# Tuning an antibody against a DUF7225 domain-containing protein

The starting design is an antibody Fv that sits across a loop, a strand and neighbouring helices of its target, a DUF7225 domain-containing protein from Eubacteriales. All structures and changes in binding described here are computed, not measured.

Target sequence: MLRKTILEQVEETFADCKIGTLLSRREIIEAVHLRHNTNRSSIIPSGYCYNITNQGKQQSQGMDQFYIFEYISRNTYKYLGKHFPYSGAVYHKPKGSQNEYLVGFWKNGVFEPKSE

Starting design: VH: QVQLVQSGAEVKKPGASVKVSCKASGYTSNDRYASWVRQAPGQGIEWMGWILTIYGFTNYAQKVQGRVTMTTDRSTSTAYMDLRSLRSDDTAVYYCAREYKVKDKKTGDYYYMQVWGQGTTVTVSS VL: DVVMTQSPLSLPVTLGQPASISCRSSQSLLDSNGNNMLNWFQQRPGQSPRRLIYKASNRDSGVPDRFSGSGSGTDFTLKISRVEAEDVGFYYCMQDYIAPYTFGGGTKVEIK

Predicted starting complex, target first:
């Protein structure tokens, strides 16, 4: 039996959470750890956000790749759940940089990469 | 059956604080959310926020953000709403509502049953 | 924030006749599971609000079957098939699709 991915653990942990709930980074990590006993350092909330990317790649969504949160600020995330019809810009902020770069937009749950 | 009893009416001056309690009686093992709304005299209903009891997560309406704290005491099945720096436009009846995950015996489906407290009148006057 | 608009604001009805209340949201309330996250509340004079309908069309426990909800997306309706004296009061729609949860302005139902 395959072990649940961290993304699946996050989904399960917040399954009954109301959409719009504001969470700190620590609250997300602790809730997942409490339910699944997963190493805290493995839980990276920014990797599960509609509007920010860790690697500058365009967003994509499917059965094994989905998003759960909206990134608000360093310590504030909004729970939206998977397959939310998100609209908004998507940014990449390189590690150690104060700049962020537009990658594209969600329009009602459909991602449109930035035009070159 | 679950019943919610709120604390009694309060008269406060501007700048003071009020803490309203909401105690559940009956079987409450599936208690998940405690929500707070208010209704100013002659006005409609305004949502203030909620607390998810198992994790202590909160969400507050922007109008009261920074002035409100919602907590629970699971040992007494009591939820609290503490509103600080009171203003005259905080005069309202404050209601708590709590939700329980319940299985419908006929369909086998789950739904959230909702129960409301009787309301607590808070009057803020100079 | 999601704006909820109710009509009419005042609804005088004759006992035994039907009543219909409209609610519109500023954005779709349809979630990824196909549920419309719209609720209807009744507030009788001097009483706490009581939920009648959840997920647009499901009656809450103990709610008479003369109450029904319909609609999808942004347009929703609460119907009372035959108004009884006990139905007097205010009715509110409320979205619980996304916080902050927001209520409609209310509809006063009264017997003419």
């Amino acid at each position: 039996m395959l072990r649940k991915t961290i993304l699946e653990q996050v989904e399960e942990t917040f399954a009954d959470c109301k959409i719009g709930t504001l969470l700190s980074r620590r609250e997300i990590i602790e809730a997942v750890h409490l339910r699944h006993n997963t190493n805290r350092s493995s839980i990276i909330p920014s990797g599960y956000c509609y509007n920010i990317t860790n690697q500058g790649k365009q967003q994509s969504q499917g059965m094994d790749q989905f998003y759960i949160f909206e990134y608000i600020s360093r310590n504030t995330y909004k729970y939206l759940g998977k397959h939310f019809p998100y609209s908004g810009a998507v940014y990449h902020k390189p590690k150690g940089s104060q700049n962020e770069y537009l990658v594209g937009f969600w329009k009602n749950g459909v991602f449109e990469p930035k035009s070159e | 059956q679950v019943q919610l009893v709120q604390s009694g009416a309060e008269v406060k001056k501007p700048g003071a604080s009020v803490k309203v309690s909401c105690k559940a009686s009956g079987y409450t093992s599936n208690d998940r959310y405690a929500s707070w709304v208010r209704q100013a005299p002659g006005q409609g209903i305004e949502w203030m926020g909620w607390i998810l009891t198992i994790y202590g997560f909160t969400n507050y309406a922007q109008k009261v953000q920074g002035r409100v704290t919602m907590t629970t005491d699971r040992s007494t099945s009591t939820a609290y709403m503490d509103l600080r720096s009171l203003r005259s436009d905080d005069t309202a009846v404050y209601y708590c509502a709590r939700e329980y995950k319940v299985k419908d015996k006929k369909t086998g489906d789950y739904y959230y049953m909702q129960v409301w407290g009787q309301g607590t009148t808070v009057t803020v006057s100079s | 924030d999601v704006v909820m608009t109710q009509s009419p604001l005042s609804l005088p009805v004759t006992l035994g006749q039907p009543a219909s209340i409209s609610c519109r949201s500023s954005q779709s309330l349809l979630d990824s599971n196909g549920n419309n996250m719209l609720n209807w509340f009744q507030q009788r004079p001097g009483q706490s609000p009581r939920r009648l309908i959840y997920k647009a069309s499901n009656r809450d426990s103990g709610v008479p079957d003369r109450f029904s909800g319909s609609g999808s997306g942004t347009d929703f309706t609460l119907k009372i098939s035959r108004v009884e004296a006990e139905d007097v009061g205010f009715y509110y729609c409320m979205q619980d699709y996304i916080a902050p949860y927001t209520f409609g302005g209310g509809t006063k139902v009264e017997i003419k």

Antibody residues are marked HC (heavy chain) or LC (light chain) and numbered sequentially along each chain. Unmarked residues belong to the target.

HC Tyr33, HC Trp50, HC Glu99 and LC Tyr101 surround Lys18 in the target's loop. On either side, HC Arg32 pairs with Asp16, and LC Ile98 and LC Ala99 meet Ile19. HC Tyr55 and HC Phe57 reach the helices, while LC Tyr97 rests on Phe84. Each mutant is compared with its parent, the best design so far.

## 1. HC R32F

Is HC R32F positive, negative or null for predicted affinity? Negative, most likely.

HC Arg32, in CDR-H1, forms a salt bridge with Asp16. Phenylalanine has no charge to offer that carboxylate, which may explain the loss, although the mutant cannot be placed reliably on the target. The parent stays.

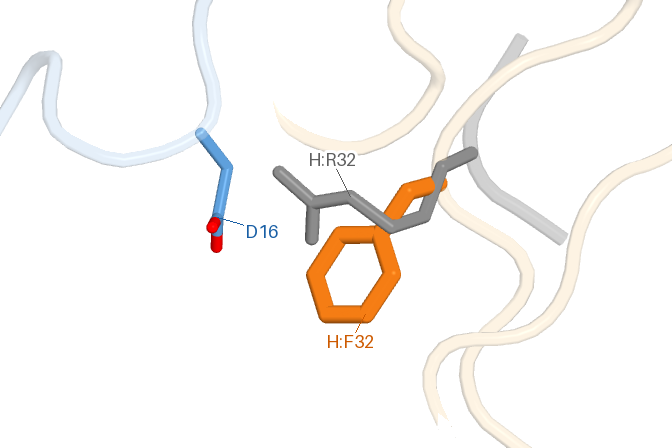
HC R32F near Asp16, with the old side chain gray, the new one orange and the target's residues blue. Only one of the repeated predictions is pictured each time, with dashes for its possible hydrogen bonds; some don't hold up in repeat predictions, and the text doesn't count them.

## 2. LC Y97R

How does LC Y97R affect recognition of the target? Recognition is predicted to suffer.

LC Tyr97, in CDR-L3, lies against Phe84. A flexible, charged arginine is plausibly a poorer partner for that ring, but the mutant's binding position is uncertain. Tyrosine is kept.

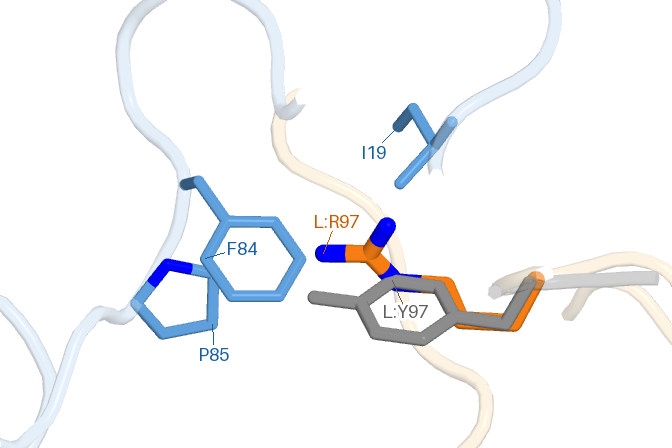
LC Y97R with Ile19, Phe84 and Pro85.

## 3. HC Y33L

Does binding drop with HC Y33L? Yes, it is expected to drop.

HC Tyr33, in CDR-H1, both presses against Lys18 and hydrogen-bonds to its backbone. No dependable arrangement emerges for the mutant, but a leucine side chain cannot hydrogen-bond and has less reach. The mutation is set aside.

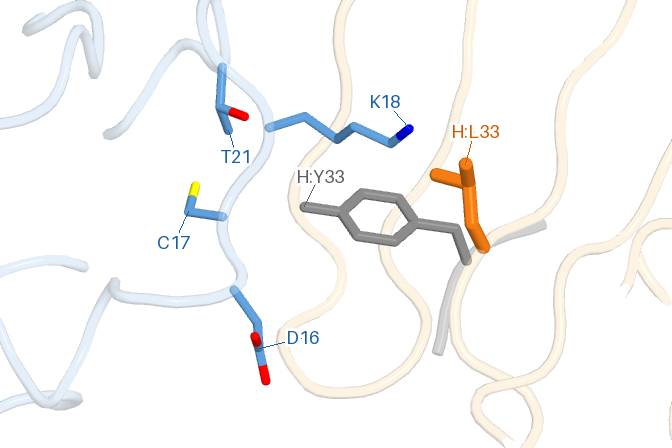
HC Y33L with Asp16, Cys17, Lys18 and Thr21.

## 4. LC I98L

Would you rate LC I98L as positive, negative or null? Negative, by the prediction.

LC Ile98, in CDR-L3, makes a hydrophobic contact with Ile19. Leucine is just as greasy but branches farther from the backbone, so shape may matter here. With the mutant's placement unresolved, that remains a guess. Isoleucine stays.

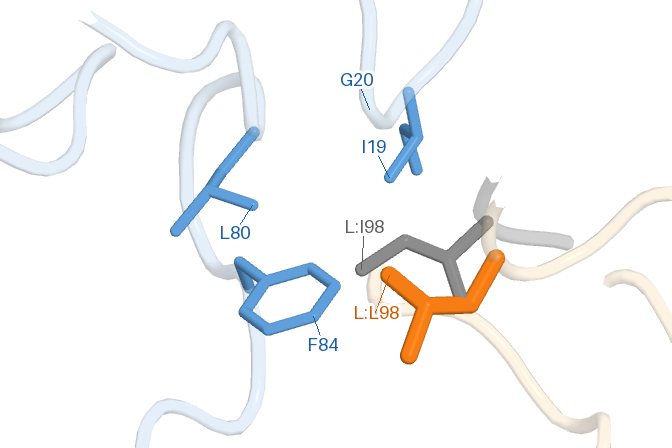
LC I98L with Ile19, Gly20, Leu80 and Phe84.

## 5. HC F57Y

What does HC F57Y do to recognition? Modelled recognition weakens.

HC Phe57, in CDR-H2, nestles against Phe14, Leu23 and Glu27. An added hydroxyl could crowd this largely nonpolar patch or be buried without a partner, though the mutant yields no trustworthy complex to check. The parent is retained.

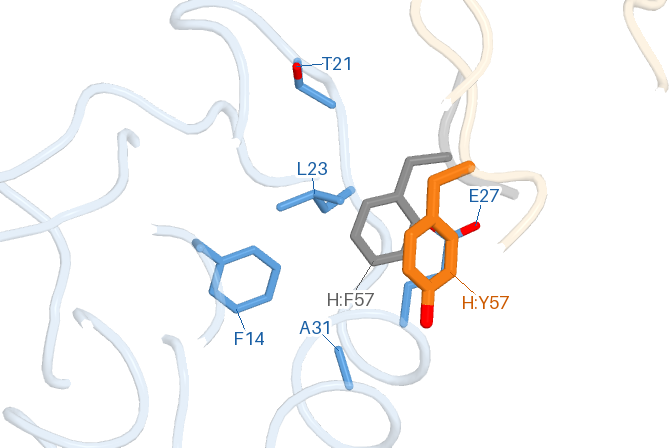
HC F57Y laid onto the earlier design's pose, with Phe14, Thr21, Leu23, Glu27 and Ala31.

## 6. HC N59R

Does the HC N59R mutant lose binding? Yes, predicted binding falls.

HC Asn59, in CDR-H2, hydrogen-bonds to the backbone of Gly20 in the strand. Arginine may be too long for such a close approach, but how the mutant sits is unclear. Asparagine remains.

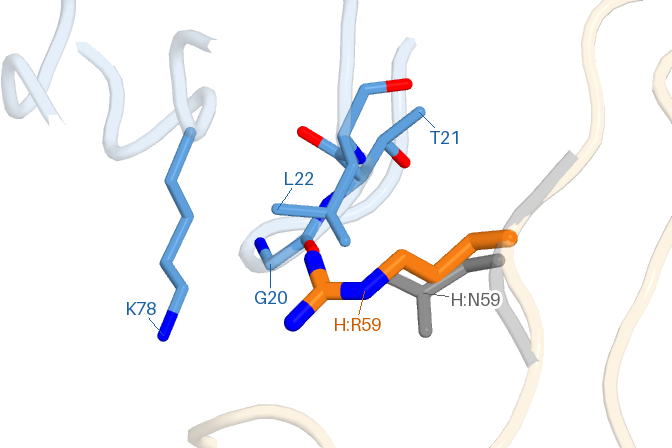
HC N59R laid onto the earlier design's pose, with Gly20, Thr21, Leu22 and Lys78.

## 7. LC Y101L

Is LC Y101L positive, negative or null for affinity? Positive, the prediction says.

LC Tyr101, in CDR-L3, leans on Lys18, whereas the leucine has no consistent contact with the target. The contacts therefore do not explain the gain, though removing a bulky ring might give the lysine room. This mutant becomes the parent.

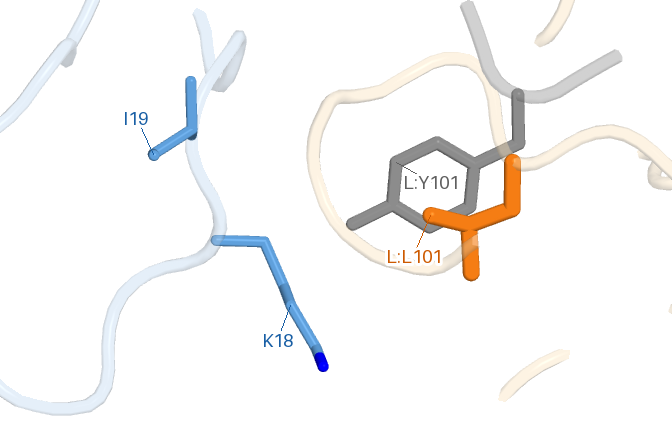
LC Y101L with Lys18 and Ile19.

## 8. HC R32K

How is recognition affected by HC R32K? It looks essentially the same in the prediction.

In this parent, HC Arg32 only grazes Asp16. Lysine settles against it and forms a salt bridge, but HC Tyr112 loses its hydrogen bond to the same aspartate. The two changes may cancel, and arginine stays.

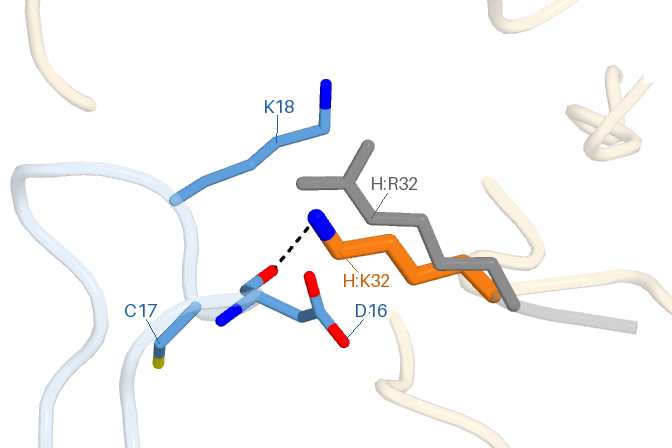
HC R32K with Asp16, Cys17 and Lys18.

## 9. LC S32H

Does binding drop with LC S32H? No, it is predicted to climb.

LC Ser32, in CDR-L1, touches His83 in a second target loop, and the new histidine does too. The partner is unchanged, but a ring probably covers more of it than a small serine can. The mutation is carried forward.

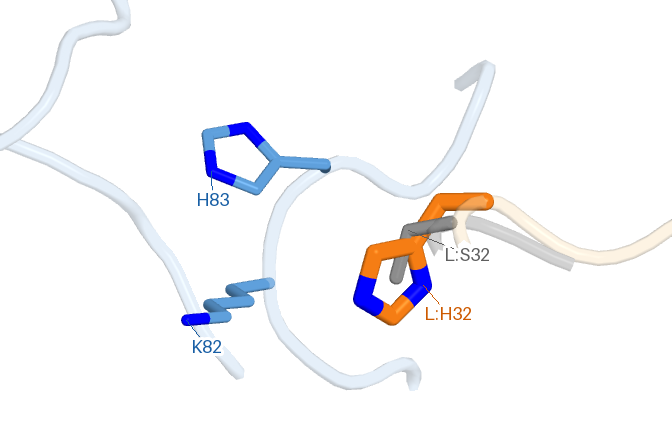
LC S32H with Lys82 and His83.

## 10. LC D96P

Where does LC D96P fall: positive, negative or null? Strongly negative for predicted affinity.

LC Asp96 has no stable target contact, and the mutant finds no convincing fit. Proline restricts the backbone and removes an amide hydrogen, so it may distort CDR-L3 just ahead of the residues that meet Ile19. The parent stands.

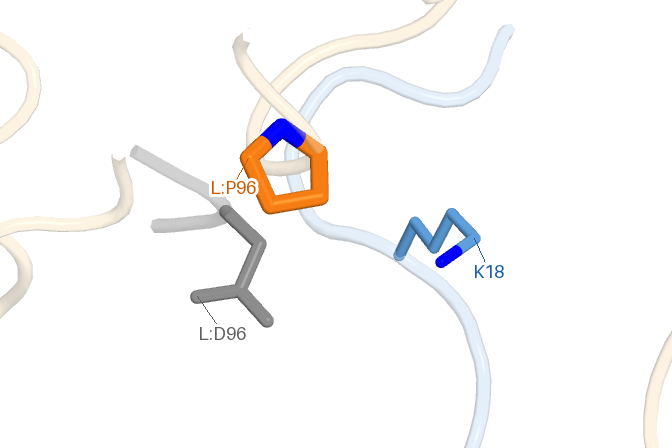
LC D96P with Lys18.

## 11. LC Y97L

What happens to recognition with LC Y97L? It is expected to suffer.

LC Tyr97 rests on Phe84, but leucine gives up that contact and merely brushes Ile19. Since arginine also fares worse, the position seems to prefer an aromatic ring over either charge or plain hydrophobicity. Tyrosine is again kept.

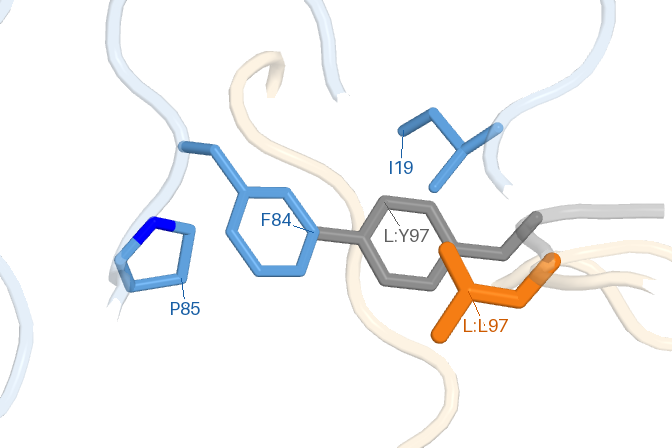
LC Y97L with Ile19, Phe84 and Pro85.

## 12. HC W50D

Does the HC W50D mutant lose binding? No, predicted binding climbs sharply.

HC Trp50, in CDR-H2, lies against Lys18. Aspartate keeps that contact and adds a salt bridge, likely satisfying a positive charge that the large ring mostly just covered.

The gain comes despite losses elsewhere: the salt bridge from HC Lys101 to Asp16, the hydrogen bond from HC Tyr112 to Asp16, and the contact between LC Tyr97 and Phe84. This mutant is the new parent.

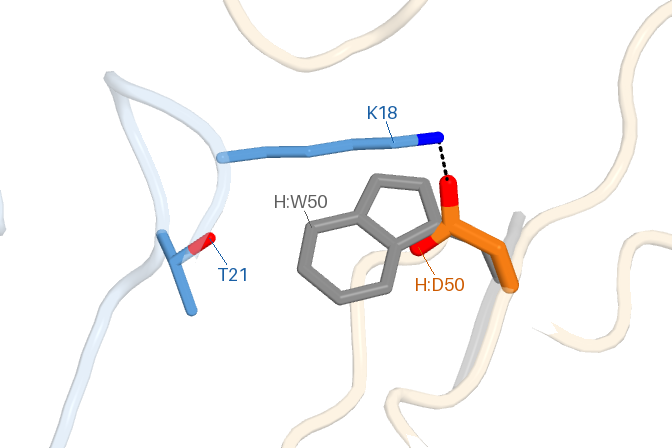
HC W50D with Lys18 and Thr21.

## 13. HC Y112F

Is HC Y112F positive, negative or null for computed affinity? Null, most likely.

HC Tyr112, in CDR-H3, now only skims Asp16, and phenylalanine makes no lasting target contact. With the hydrogen bond already gone, the hydroxyl apparently has little left to contribute. The parent is unchanged.

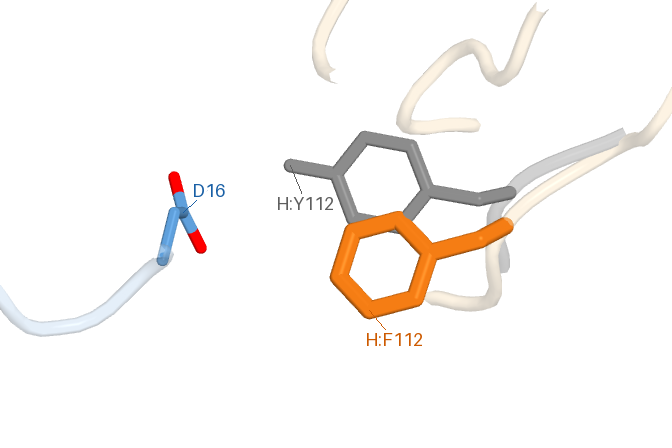
HC Y112F with Asp16.

## 14. LC L101E

How does LC L101E affect recognition? Predicted recognition is about the same.

In this parent, LC Leu101 does touch Lys18. Glutamate keeps the contact and adds a salt bridge, while LC Tyr97 picks up Ile19. HC Asp50 already pairs with the lysine, so another acid may only repay the cost of shedding its water. Leucine stays.

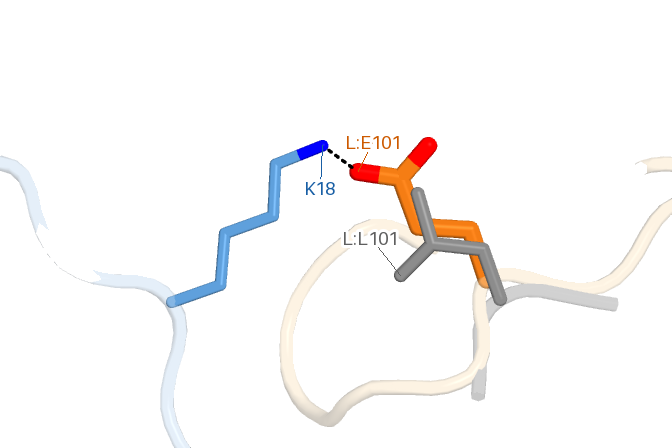
LC L101E with Lys18.

## 15. HC Y55T

Does binding drop with HC Y55T? Yes, modelled binding drops.

HC Tyr55, in CDR-H2, hydrogen-bonds to the backbone of Thr13 and lies across Thr13, Ala31 and Leu34 on the helices. Threonine has a hydroxyl too, but seems too short and holds none of these contacts. A new contact between LC Tyr97 and Ile19 does not compensate, so the parent stays.

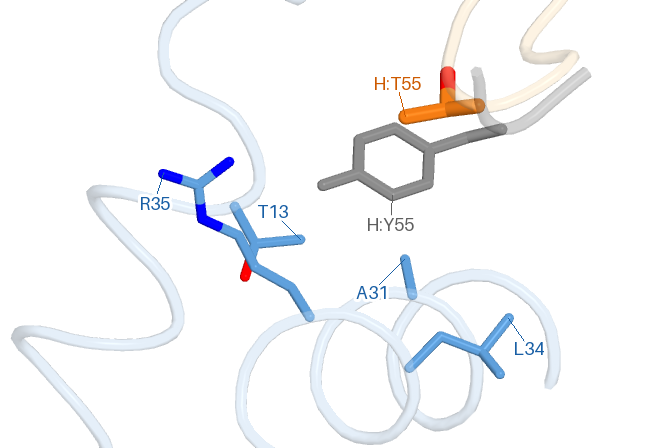
HC Y55T with Thr13, Ala31, Leu34 and Arg35.

## 16. LC H32Y

Would you call LC H32Y positive, negative or null? Null, as far as the prediction goes.

LC His32 and its tyrosine replacement both sit against His83. This fits the idea that the earlier gain over serine comes from a larger, flat surface, which either ring supplies. Histidine is retained.

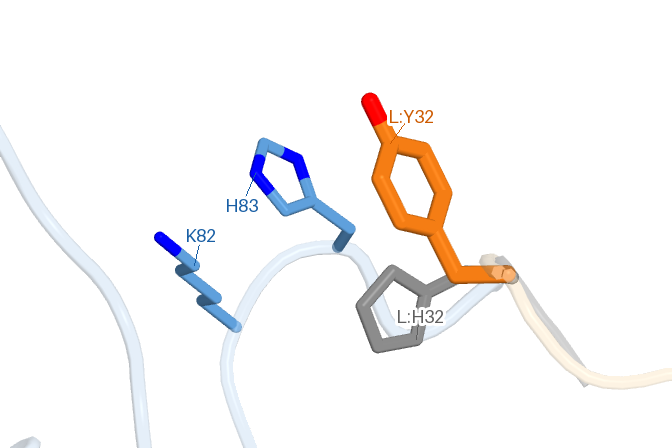
LC H32Y with Lys82 and His83.

## 17. HC R32K

What does HC R32K do to recognition in the current parent? Recognition is expected to hold steady.

This time HC Arg32 has a salt bridge with Asp16, and lysine reproduces both the bridge and the packing. Set beside the loss with phenylalanine, this suggests that positive charge matters more than which residue carries it. Arginine stays.

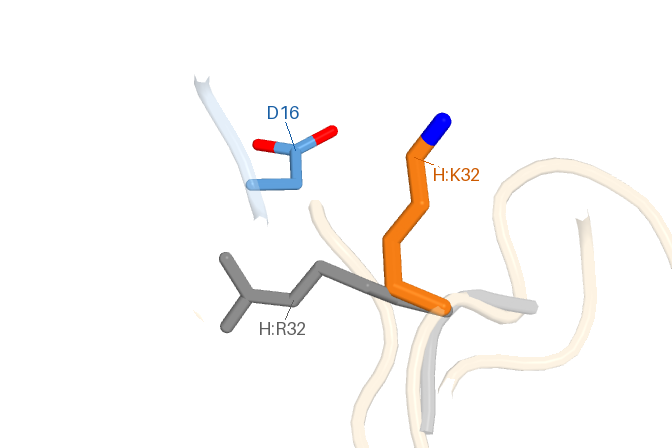
HC R32K with Asp16.

## The resulting design

The best design carries LC Y101L, LC S32H and HC W50D. It is predicted to bind far better than the start, and its interface is modelled with confidence.

Final design: VH: QVQLVQSGAEVKKPGASVKVSCKASGYTSNDRYASWVRQAPGQGIEWMGDILTIYGFTNYAQKVQGRVTMTTDRSTSTAYMDLRSLRSDDTAVYYCAREYKVKDKKTGDYYYMQVWGQGTTVTVSS VL: DVVMTQSPLSLPVTLGQPASISCRSSQSLLDHNGNNMLNWFQQRPGQSPRRLIYKASNRDSGVPDRFSGSGSGTDFTLKISRVEAEDVGFYYCMQDYIAPLTFGGGTKVEIK

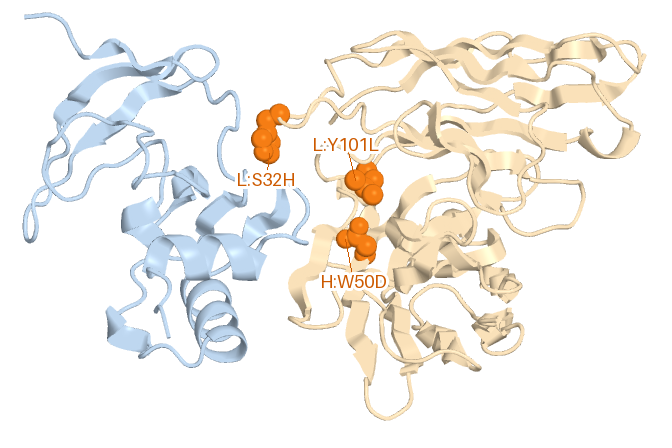
The whole final complex, with the target pale blue, the binder pale orange and the side chains that differ from the start as orange spheres.

## What this target wants

The predictions favor a binder built around the loop from Asp16 to Ile19. Lys18 is best served by an acid at HC 50, the largest gain, with HC Tyr33 bonding to the loop's backbone. At LC 101, leucine is preferred to tyrosine, and a further acid adds no clear benefit. Asp16 calls for arginine or lysine at HC 32. Ile19 is held by the side chain of LC Ile98 and a backbone hydrogen bond from LC Ala99.

Around this core, the predictions favor rings: HC Tyr55 spanning Thr13, Ala31 and Leu34; HC Phe57 against Phe14, Cys17, Leu23 and Ala31; and histidine or tyrosine at LC 32 against His83. Tyrosine is also preferred at LC 97, although its contacts vary and its role is less certain. The compact, polar HC Asn59 suits the strand, where it ends up bonded to Thr21.

They argue most strongly against proline at LC 96. They also discourage removing the charge at HC 32, lengthening HC Asn59 to arginine, and replacing the tyrosines at HC 33, HC 55 or LC 97 with nonaromatic residues. Even close substitutions, tyrosine at HC 57 and leucine at LC 98, are expected to weaken binding.